# Nanobody replacements against a PAS domain

How can a small binder grip a surface that mixes hydrocarbon with charge? This site, on a PAS domain S-box protein from Spirochaetota, presented aliphatic and aromatic side chains beside acidic and basic ones, spread over helices, strands and loops. Covering hydrocarbon releases ordered water, but burying an unpaired charge is costly. All structures and binding changes here were computed from modelled interfaces, not measured.

Target: MDIQIYKNIFDKSPLGYALHKIIIDEKGIPIDYQFLDVNIAFERMTGLKISEIIGKTLKQVLPNIVNDSFDWIKAYGQIALNGTEMEFEQYSETLKKYYKIYVYSPEKYYFITTFIDITSLKQDKNNFKN

Starting nanobody: QVQLQESGGGLVQAGGSLRLSCAVSGIDFGIFRFYWYRQAPGKQRELVAIIIYDVITVYADSAKGRFTISRDNTKNTVYLQMDNLKPEDTAVYYCNAYRGGEDYWGQGTQVTVSS

Structure prediction before any mutation:
């Protein structure tokens, strides 16, 4: 496979991509995570600008995210600590979007997400069936 | 002023090794992706290796198992360790720094592998 095509997938792919490092407290509990790298699709799907988020933490960028019903920090933190992976669908009240997410840890304390915005698919299915 | 300065090229016999360095100044080194490219005479420039932060590395098929990209954030330097070199690896090697529309290139360093 041509590595240039691989590079273009990260840069121009419809899949959002992010690389993060978790932040833990003195007891080893995940309390935040840092944005290390994102692609352009990440900006489109989240509304967050690359220039404003790289090097910052989730709580600095999205202070209301802790009020989402899903605990993003705990879920991703456990994956980064345990070296595991997960695939799931999840709504974010803060971002007002449904995402299908793949997450794995390439190295302890780090995790990578790839994701797509599935909000239109969820709206078409009429969310009353919960 | 942004500068990417490659070094470590030269003449080496097939089967030998070289370590290329790319010294970087004038940008925030820690937030850029770094690439190594090469361009052989009469050919288009091709991507050889990618490093994102110090966690993700990707290699062209021609480089896998022989080349290793790395970075040292304390020295603001990117490396390309090239082992088991072949005459087909003869090219000018370029370091490239990339972040969301910002794209900086070095001047290149010549690698020549004799048979």
């Amino acid at each position: 496979m041509d590595i240039q095509i691989y590079k273009n997938i990260f840069d121009k792919s419809p899949l959002g991509y992010a690389l993060h490092k978790i932040i833990i407290d003195e007891k080893g509990i995940p309390i935040d995570y840092q944005f290390l790298d994102v692609n352009i699709a990440f900006e489109r799907m989240t509304g967050l600008k690359i220039s404003e988020i790289i090097g910052k933490t989730l709580k600095q960028v999205l202070p209301n995210i802790v009020n989402d019903s899903f605990d993003w920090i705990k879920a991703y933190g456990q994956i980064a600590l345990n070296g595991t992976e997960m695939e799931f669908e999840q709504y974010s009240e803060t971002l007002k979007k449904y995402y299908k997410i793949y997450v794995y840890s390439p190295e302890k304390y780090y995790f990578i997400t790839t994701f797509i915005d599935i909000t239109s698919l969820k709206q078409d299915k009429n969310n009353f069936k919960n | 002023q942004v500068q990417l300065q490659e070094s470590g090229g030269g003449l080496v016999q097939a089967g030998g090794s070289l370590r290329l360095s790319c010294a970087v100044s004038g940008i925030d080194f820690g937030i850029f992706r770094f690439y190594w490219y090469r361009q052989a005479p009469g050919k288009q420039r091709e991507l050889v290796a990618i490093i994102i932060y110090d966690v993700i590395t990707v290699y062209a098929d021609s480089a896998k198992g022989r080349f290793t990209i790395s970075r040292d954030n304390t020295k603001n330097t990117v490396y390309l360790q090239m082992d088991n070199l072949k005459p087909e690896d003869t090219a000018v090697y370029y370091c490239n720094a990339y972040r969301g529309g910002e794209d900086y290139w070095g001047q290149g360093t010549q690698v020549t592998v004799s048979s």

Numbering runs sequentially along each chain, with no antibody scheme. Every replacement was in the binder, and each round was compared with the reference, the best design up to then.

## Round 1: I56L and Y98L

I56L with Y98L was predicted to impair binding, and both were dropped. In CDR2, I56 had rested against target L19 and I112, while Y98 in CDR3 had met target D11. The variant could not be placed reliably, so neither change could be singled out.

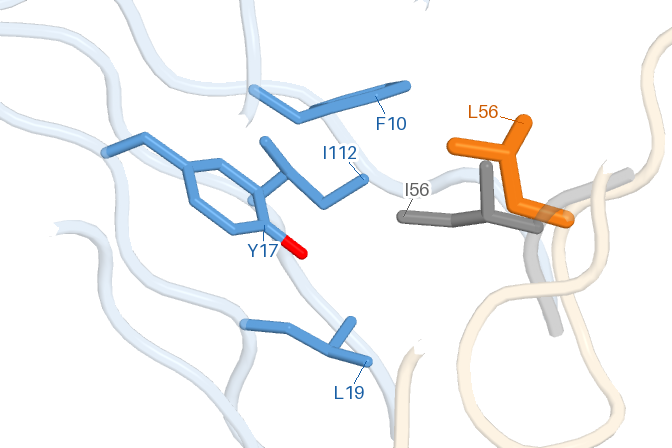
I56L near target F10, Y17, L19 and I112, with the old side chain gray, the new one orange and target residues blue. In every panel, a dashed line is a polar contact in that particular model; the description keeps to bonds found in a majority of the models.

## Round 2: R33Q and Y53R

With R33Q and Y53R, predicted binding was much weaker, and the start remained the reference. R33 in CDR1 had formed salt bridges with target D11 and D37 and a hydrogen bond to the backbone of target V38. Y53 in CDR2 had covered target L36. The new pose was uncertain, but neutral glutamine cannot form salt bridges, and arginine may have suited the leucine poorly.

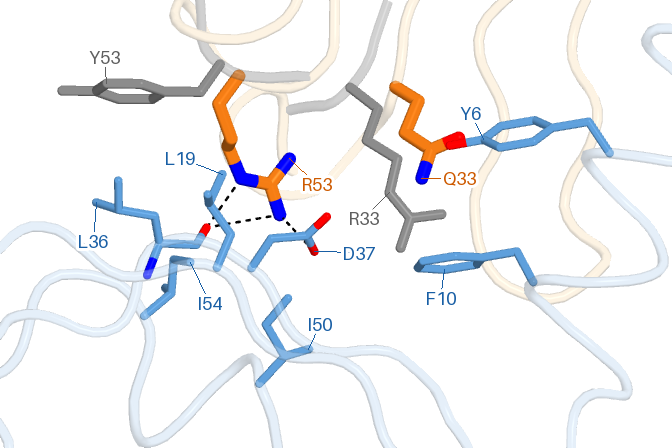
R33Q and Y53R with target F10, L19, L36 and D37.

## Round 3: I50Y, I52F, V55D and Y59W

Together, I50Y, I52F, V55D and Y59W were expected to hurt, and none was kept. In CDR2, I50 had contacted target I3 and K7, I52 target D37, and V55 target L19 and Y110, while Y59 grazed target I3. No dependable pose emerged. Larger rings and a carboxylate facing hydrocarbon were both plausible liabilities.

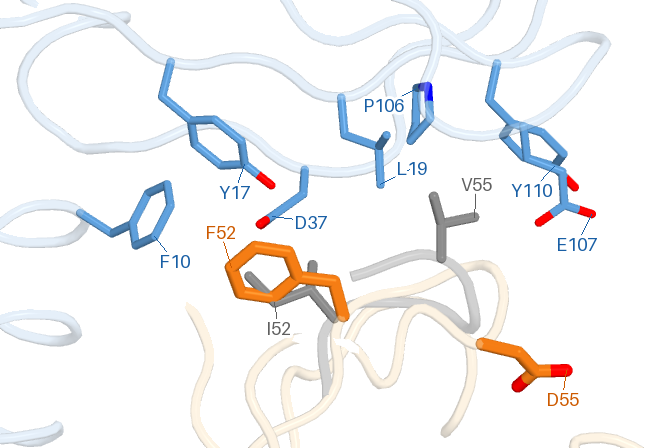
I52F and V55D, laid onto the earlier pose, near target L19, D37 and Y110.

## Round 4: F29S

F29S was predicted to improve binding and entered the reference. Neither side chain at this CDR1 position touched the target consistently, and binder Y98 lost its contact with target D11. The contacts did not explain the gain.

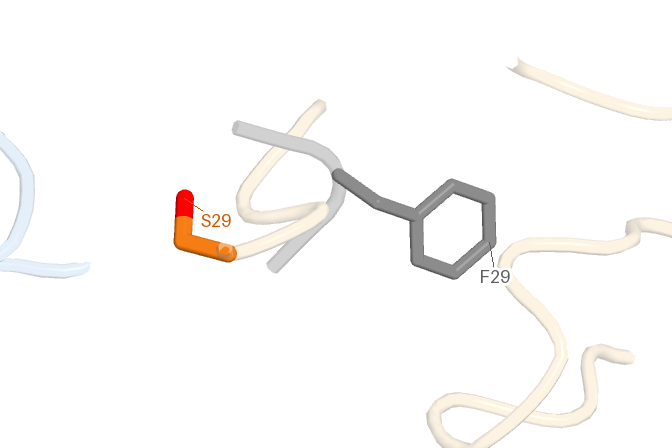
F29S, with the old binder laid onto the new pose and no target residue close enough to draw.

## Round 5: D54N, V58R, Y59F and R99F

The set D54N, V58R, Y59F and R99F was predicted to be advantageous and was carried forward. V58 had packed against target I3; R58 reached Y6 as well, perhaps through its long hydrocarbon stem. Binder positions 54 and 59 stayed marginal. In CDR3, R99 had lain against target I54, whereas F99 only brushed target S51.

Elsewhere, binder I50 gained target Y6, while binder I56 and A60 loosened from target I112 and I3, respectively. No single replacement could take the credit.

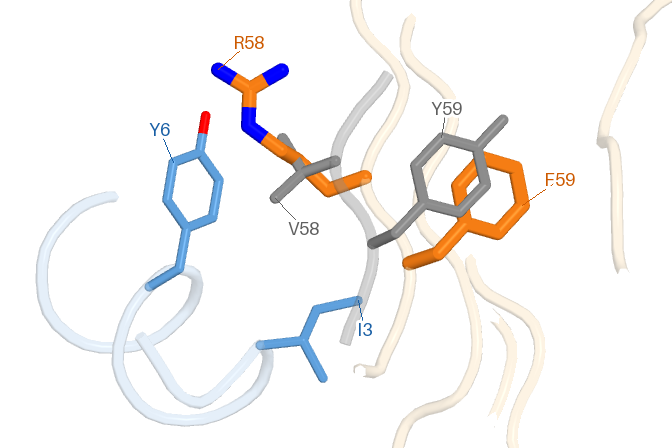
V58R and Y59F beside target I3 and Y6.

## Round 6: F32T and R58H

Predicted binding was weaker with F32T and R58H, so neither was retained. F32 in CDR1 had spanned target L36, I54 and G55; threonine traded that coverage for a hydrogen bond to the L36 backbone. H58 kept arginine's partners, and binder I56 regained target I112. Losing the ring seemed the likelier cause, though it was not isolated.

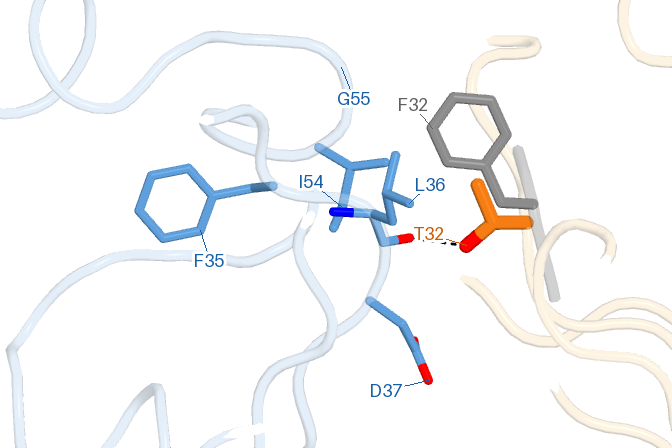
F32T near target L36, I54 and G55.

## Round 7: F32I, Y53F, I56P and F59Y

F32I, Y53F, I56P and F59Y were jointly predicted to be very damaging and were discarded. They removed the F32 ring from target L36, I54 and G55, and the hydroxyl from Y53, which had lain on target L36 and Y110. I56 and F59 had made only glancing contacts, although proline could have distorted the backbone. Without a trustworthy pose, the cause stayed open.

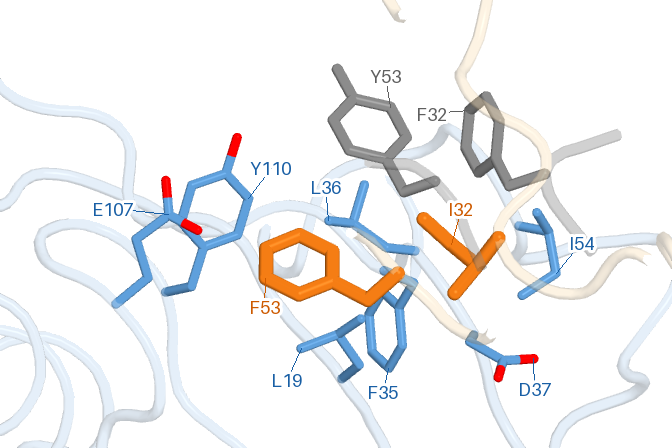
F32I and Y53F near target L36, I54 and Y110.

## Round 8: T57K and Y98P

T57K and Y98P were expected to help, and both joined the reference. Position 57 in CDR2 had no stable target contact before or after, and P98 gave up tyrosine's faint contacts with target I40 and I50. Neighbouring F99, however, now packed against target I50 and I54. Proline may have shaped CDR3 to present that ring, but its effect was not separated from lysine's.

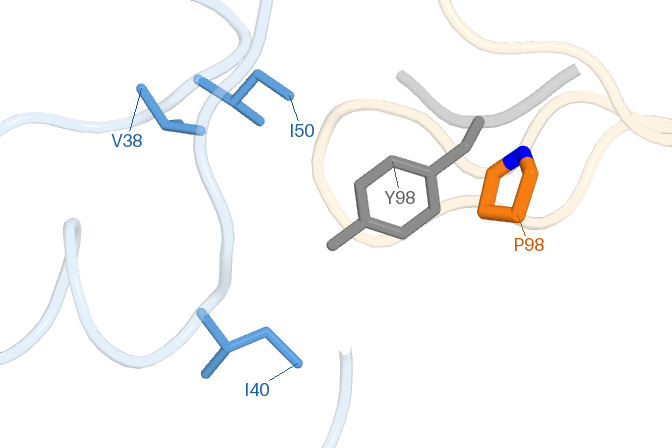
Y98P near target V38, I40 and I50.

## Round 9: Y53H

Y53H alone was predicted to impair binding severely and was rejected. Histidine still met target L36 and Y110, so the contact partners did not account for the loss. Its smaller, more polar ring probably covered them less effectively.

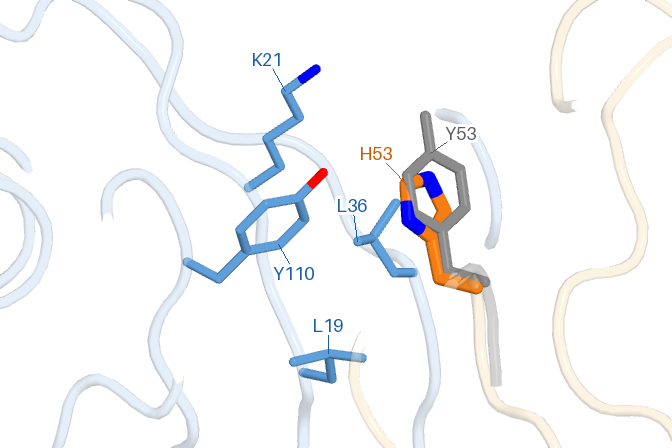
Y53H with target L19, K21, L36 and Y110.

## Round 10: I52L and V55F

I52L plus V55F gave far weaker predicted binding, leaving the reference unchanged. I52 had sat against target L19 and D37, whereas leucine met target F10. F55 added target E107 to valine's partners, L19, P106 and Y110. Binder F32 and R33 picked up target L19 and F10, respectively, but F32 left target I54 and G55, and Y53 left target L36. Altered shape and bulk apparently shifted the whole fit.

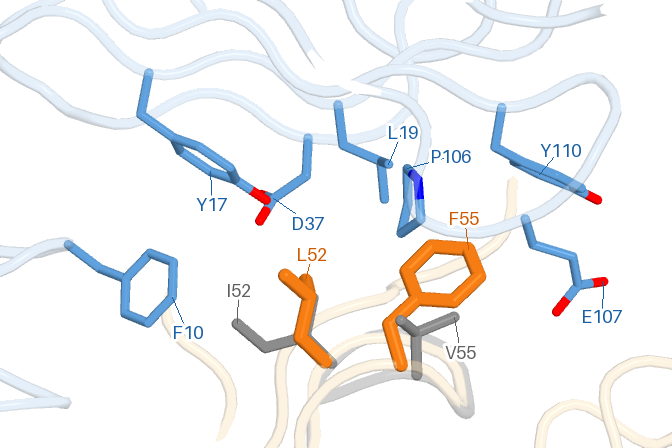
I52L and V55F near target F10, L19, E107 and Y110, with the old binder laid onto the new pose.

## Round 11: G30D, F32Q, R33K and F99M

G30D, F32Q, R33K and F99M were expected to hurt badly and were not adopted. G30 in CDR1 had skimmed target I54, which the F32 and F99 rings both covered. Lysine preserved the charge of R33 but lacked the forked guanidinium that had bridged target D11 and D37. Any of these changes could have mattered, since the variant's placement was unreliable.

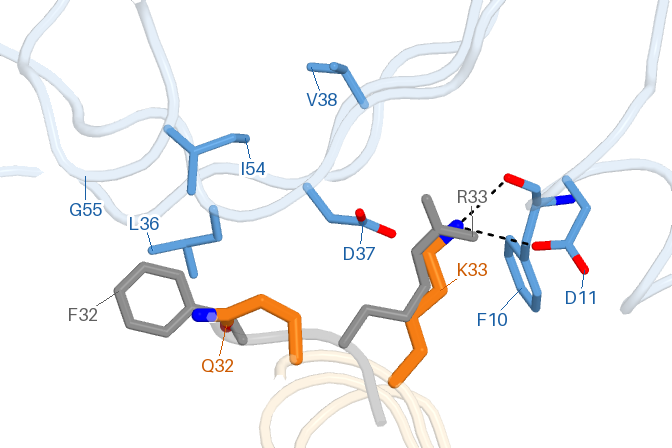
F32Q and R33K near target D11, L36, D37 and I54.

## Round 12: Y35G and F59I

Y35G with F59I was predicted to be highly damaging, and the reference stood. Y35 in CDR1 had packed against target K7, a contact glycine could not maintain, and F99 lost target I50. Position 59 grazed target I3 either way. A gap left by the tyrosine was the more plausible explanation.

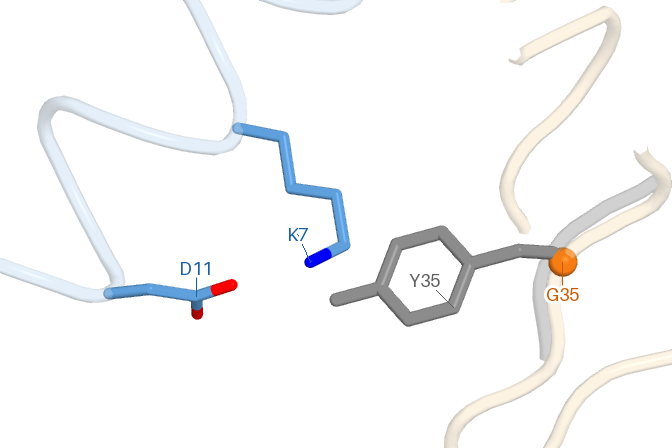
Y35G beside target K7 and D11.

## Round 13: V55I and G100L

Predicted binding fell sharply with V55I and G100L, and both were set aside. I55 kept valine's partners and added target E107. In CDR3, L100 pressed on target I50 and S51, which glycine had only brushed, while F99 lost both, along with target I54. Leucine may have displaced a more useful ring, though crowding at position 55 was also possible.

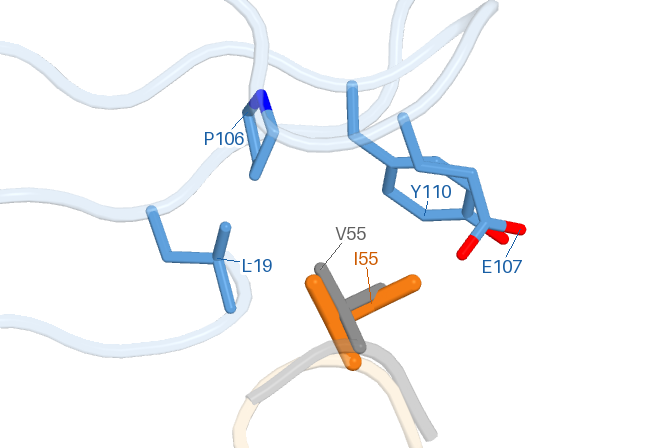
V55I among target L19, P106, E107 and Y110.

## Round 14: G30P and F32Y

G30P and F32Y were predicted to improve binding and were carried forward. Proline packed against target I54, which glycine had scarcely reached, and may have stiffened CDR1. Tyrosine kept a ring on target L36 and I54 but lost G55. Their separate contributions were unknown.

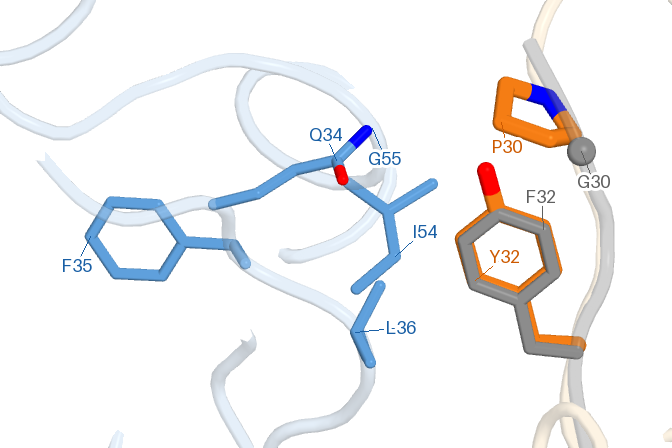
G30P and F32Y near target L36, I54 and G55.

## Round 15: Y32S

Y32S was expected to hurt, so tyrosine stayed. Serine exchanged packing on target L36 and I54 for a hydrogen bond to the L36 backbone, much as threonine had. This isolated change suggested that the bond could not repay the lost nonpolar coverage.

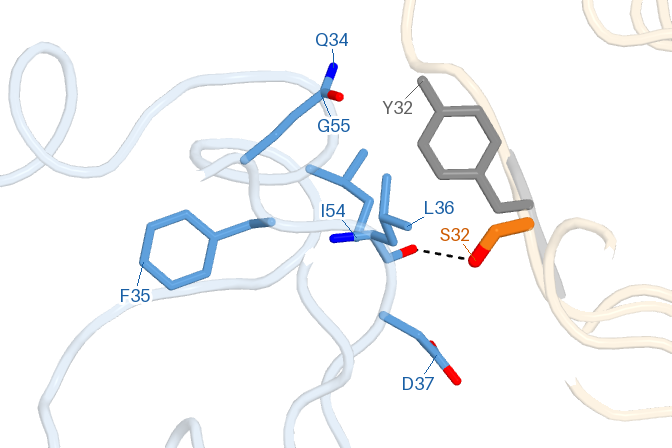
Y32S near target L36, D37 and I54.

## Round 16: F99I

With F99I, predicted binding was weaker, and phenylalanine was retained. Its ring had covered target I50, S51 and I54, whereas isoleucine found no lasting contact. Binder P30 also lost target I54, although Y32 gained target G55. Hydrophobicity evidently needed the right reach and shape.

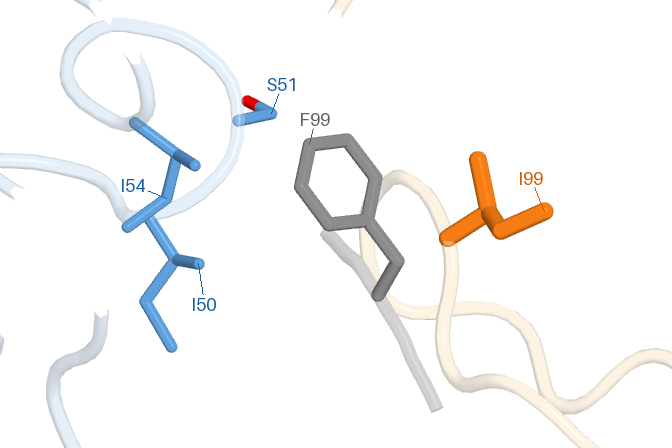
F99I beside target I50, S51 and I54.

## The resulting design

The best design came from round 14 and carried F29S, G30P, F32Y, D54N, T57K, V58R, Y59F, Y98P and R99F. Its interface was modelled with confidence, and its predicted binding was far stronger than the start's.

Final nanobody: QVQLQESGGGLVQAGGSLRLSCAVSGIDSPIYRFYWYRQAPGKQRELVAIIIYNVIKRFADSAKGRFTISRDNTKNTVYLQMDNLKPEDTAVYYCNAPFGGEDYWGQGTQVTVSS

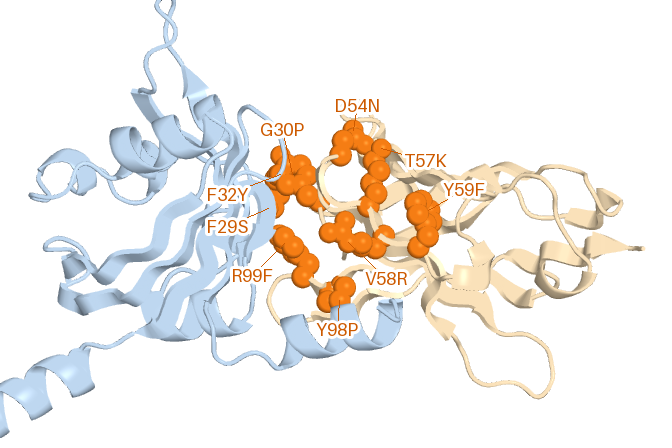
The final complex, with the target pale blue, the binder pale orange and side chains differing from the start as orange spheres.

## What this target asks of a binder

The predictions favored broad nonpolar coverage around a charged anchor, binder R33 paired with target D11 and D37. Single replacements best supported binder rings: Y32 on target L36 and I54, Y53 on target L36 and Y110, and F99 on target I50, S51 and I54.

Other preferences rested on combined changes or modelled contacts. Binder P30 suited target I54, and binder Y35 suited target K7. Binder L47 in the framework, I50 and R58 covered the target helix around I3 and Y6, while compact, branched I52 and V55 fitted against target L19.

The predictions argued against small polar residues at binder position 32, histidine at 53 and isoleucine at 99. More tentatively, they disfavored replacing R33, stripping Y35, or adding bulk at 55 or 100, where new contacts came with the loss of established ones.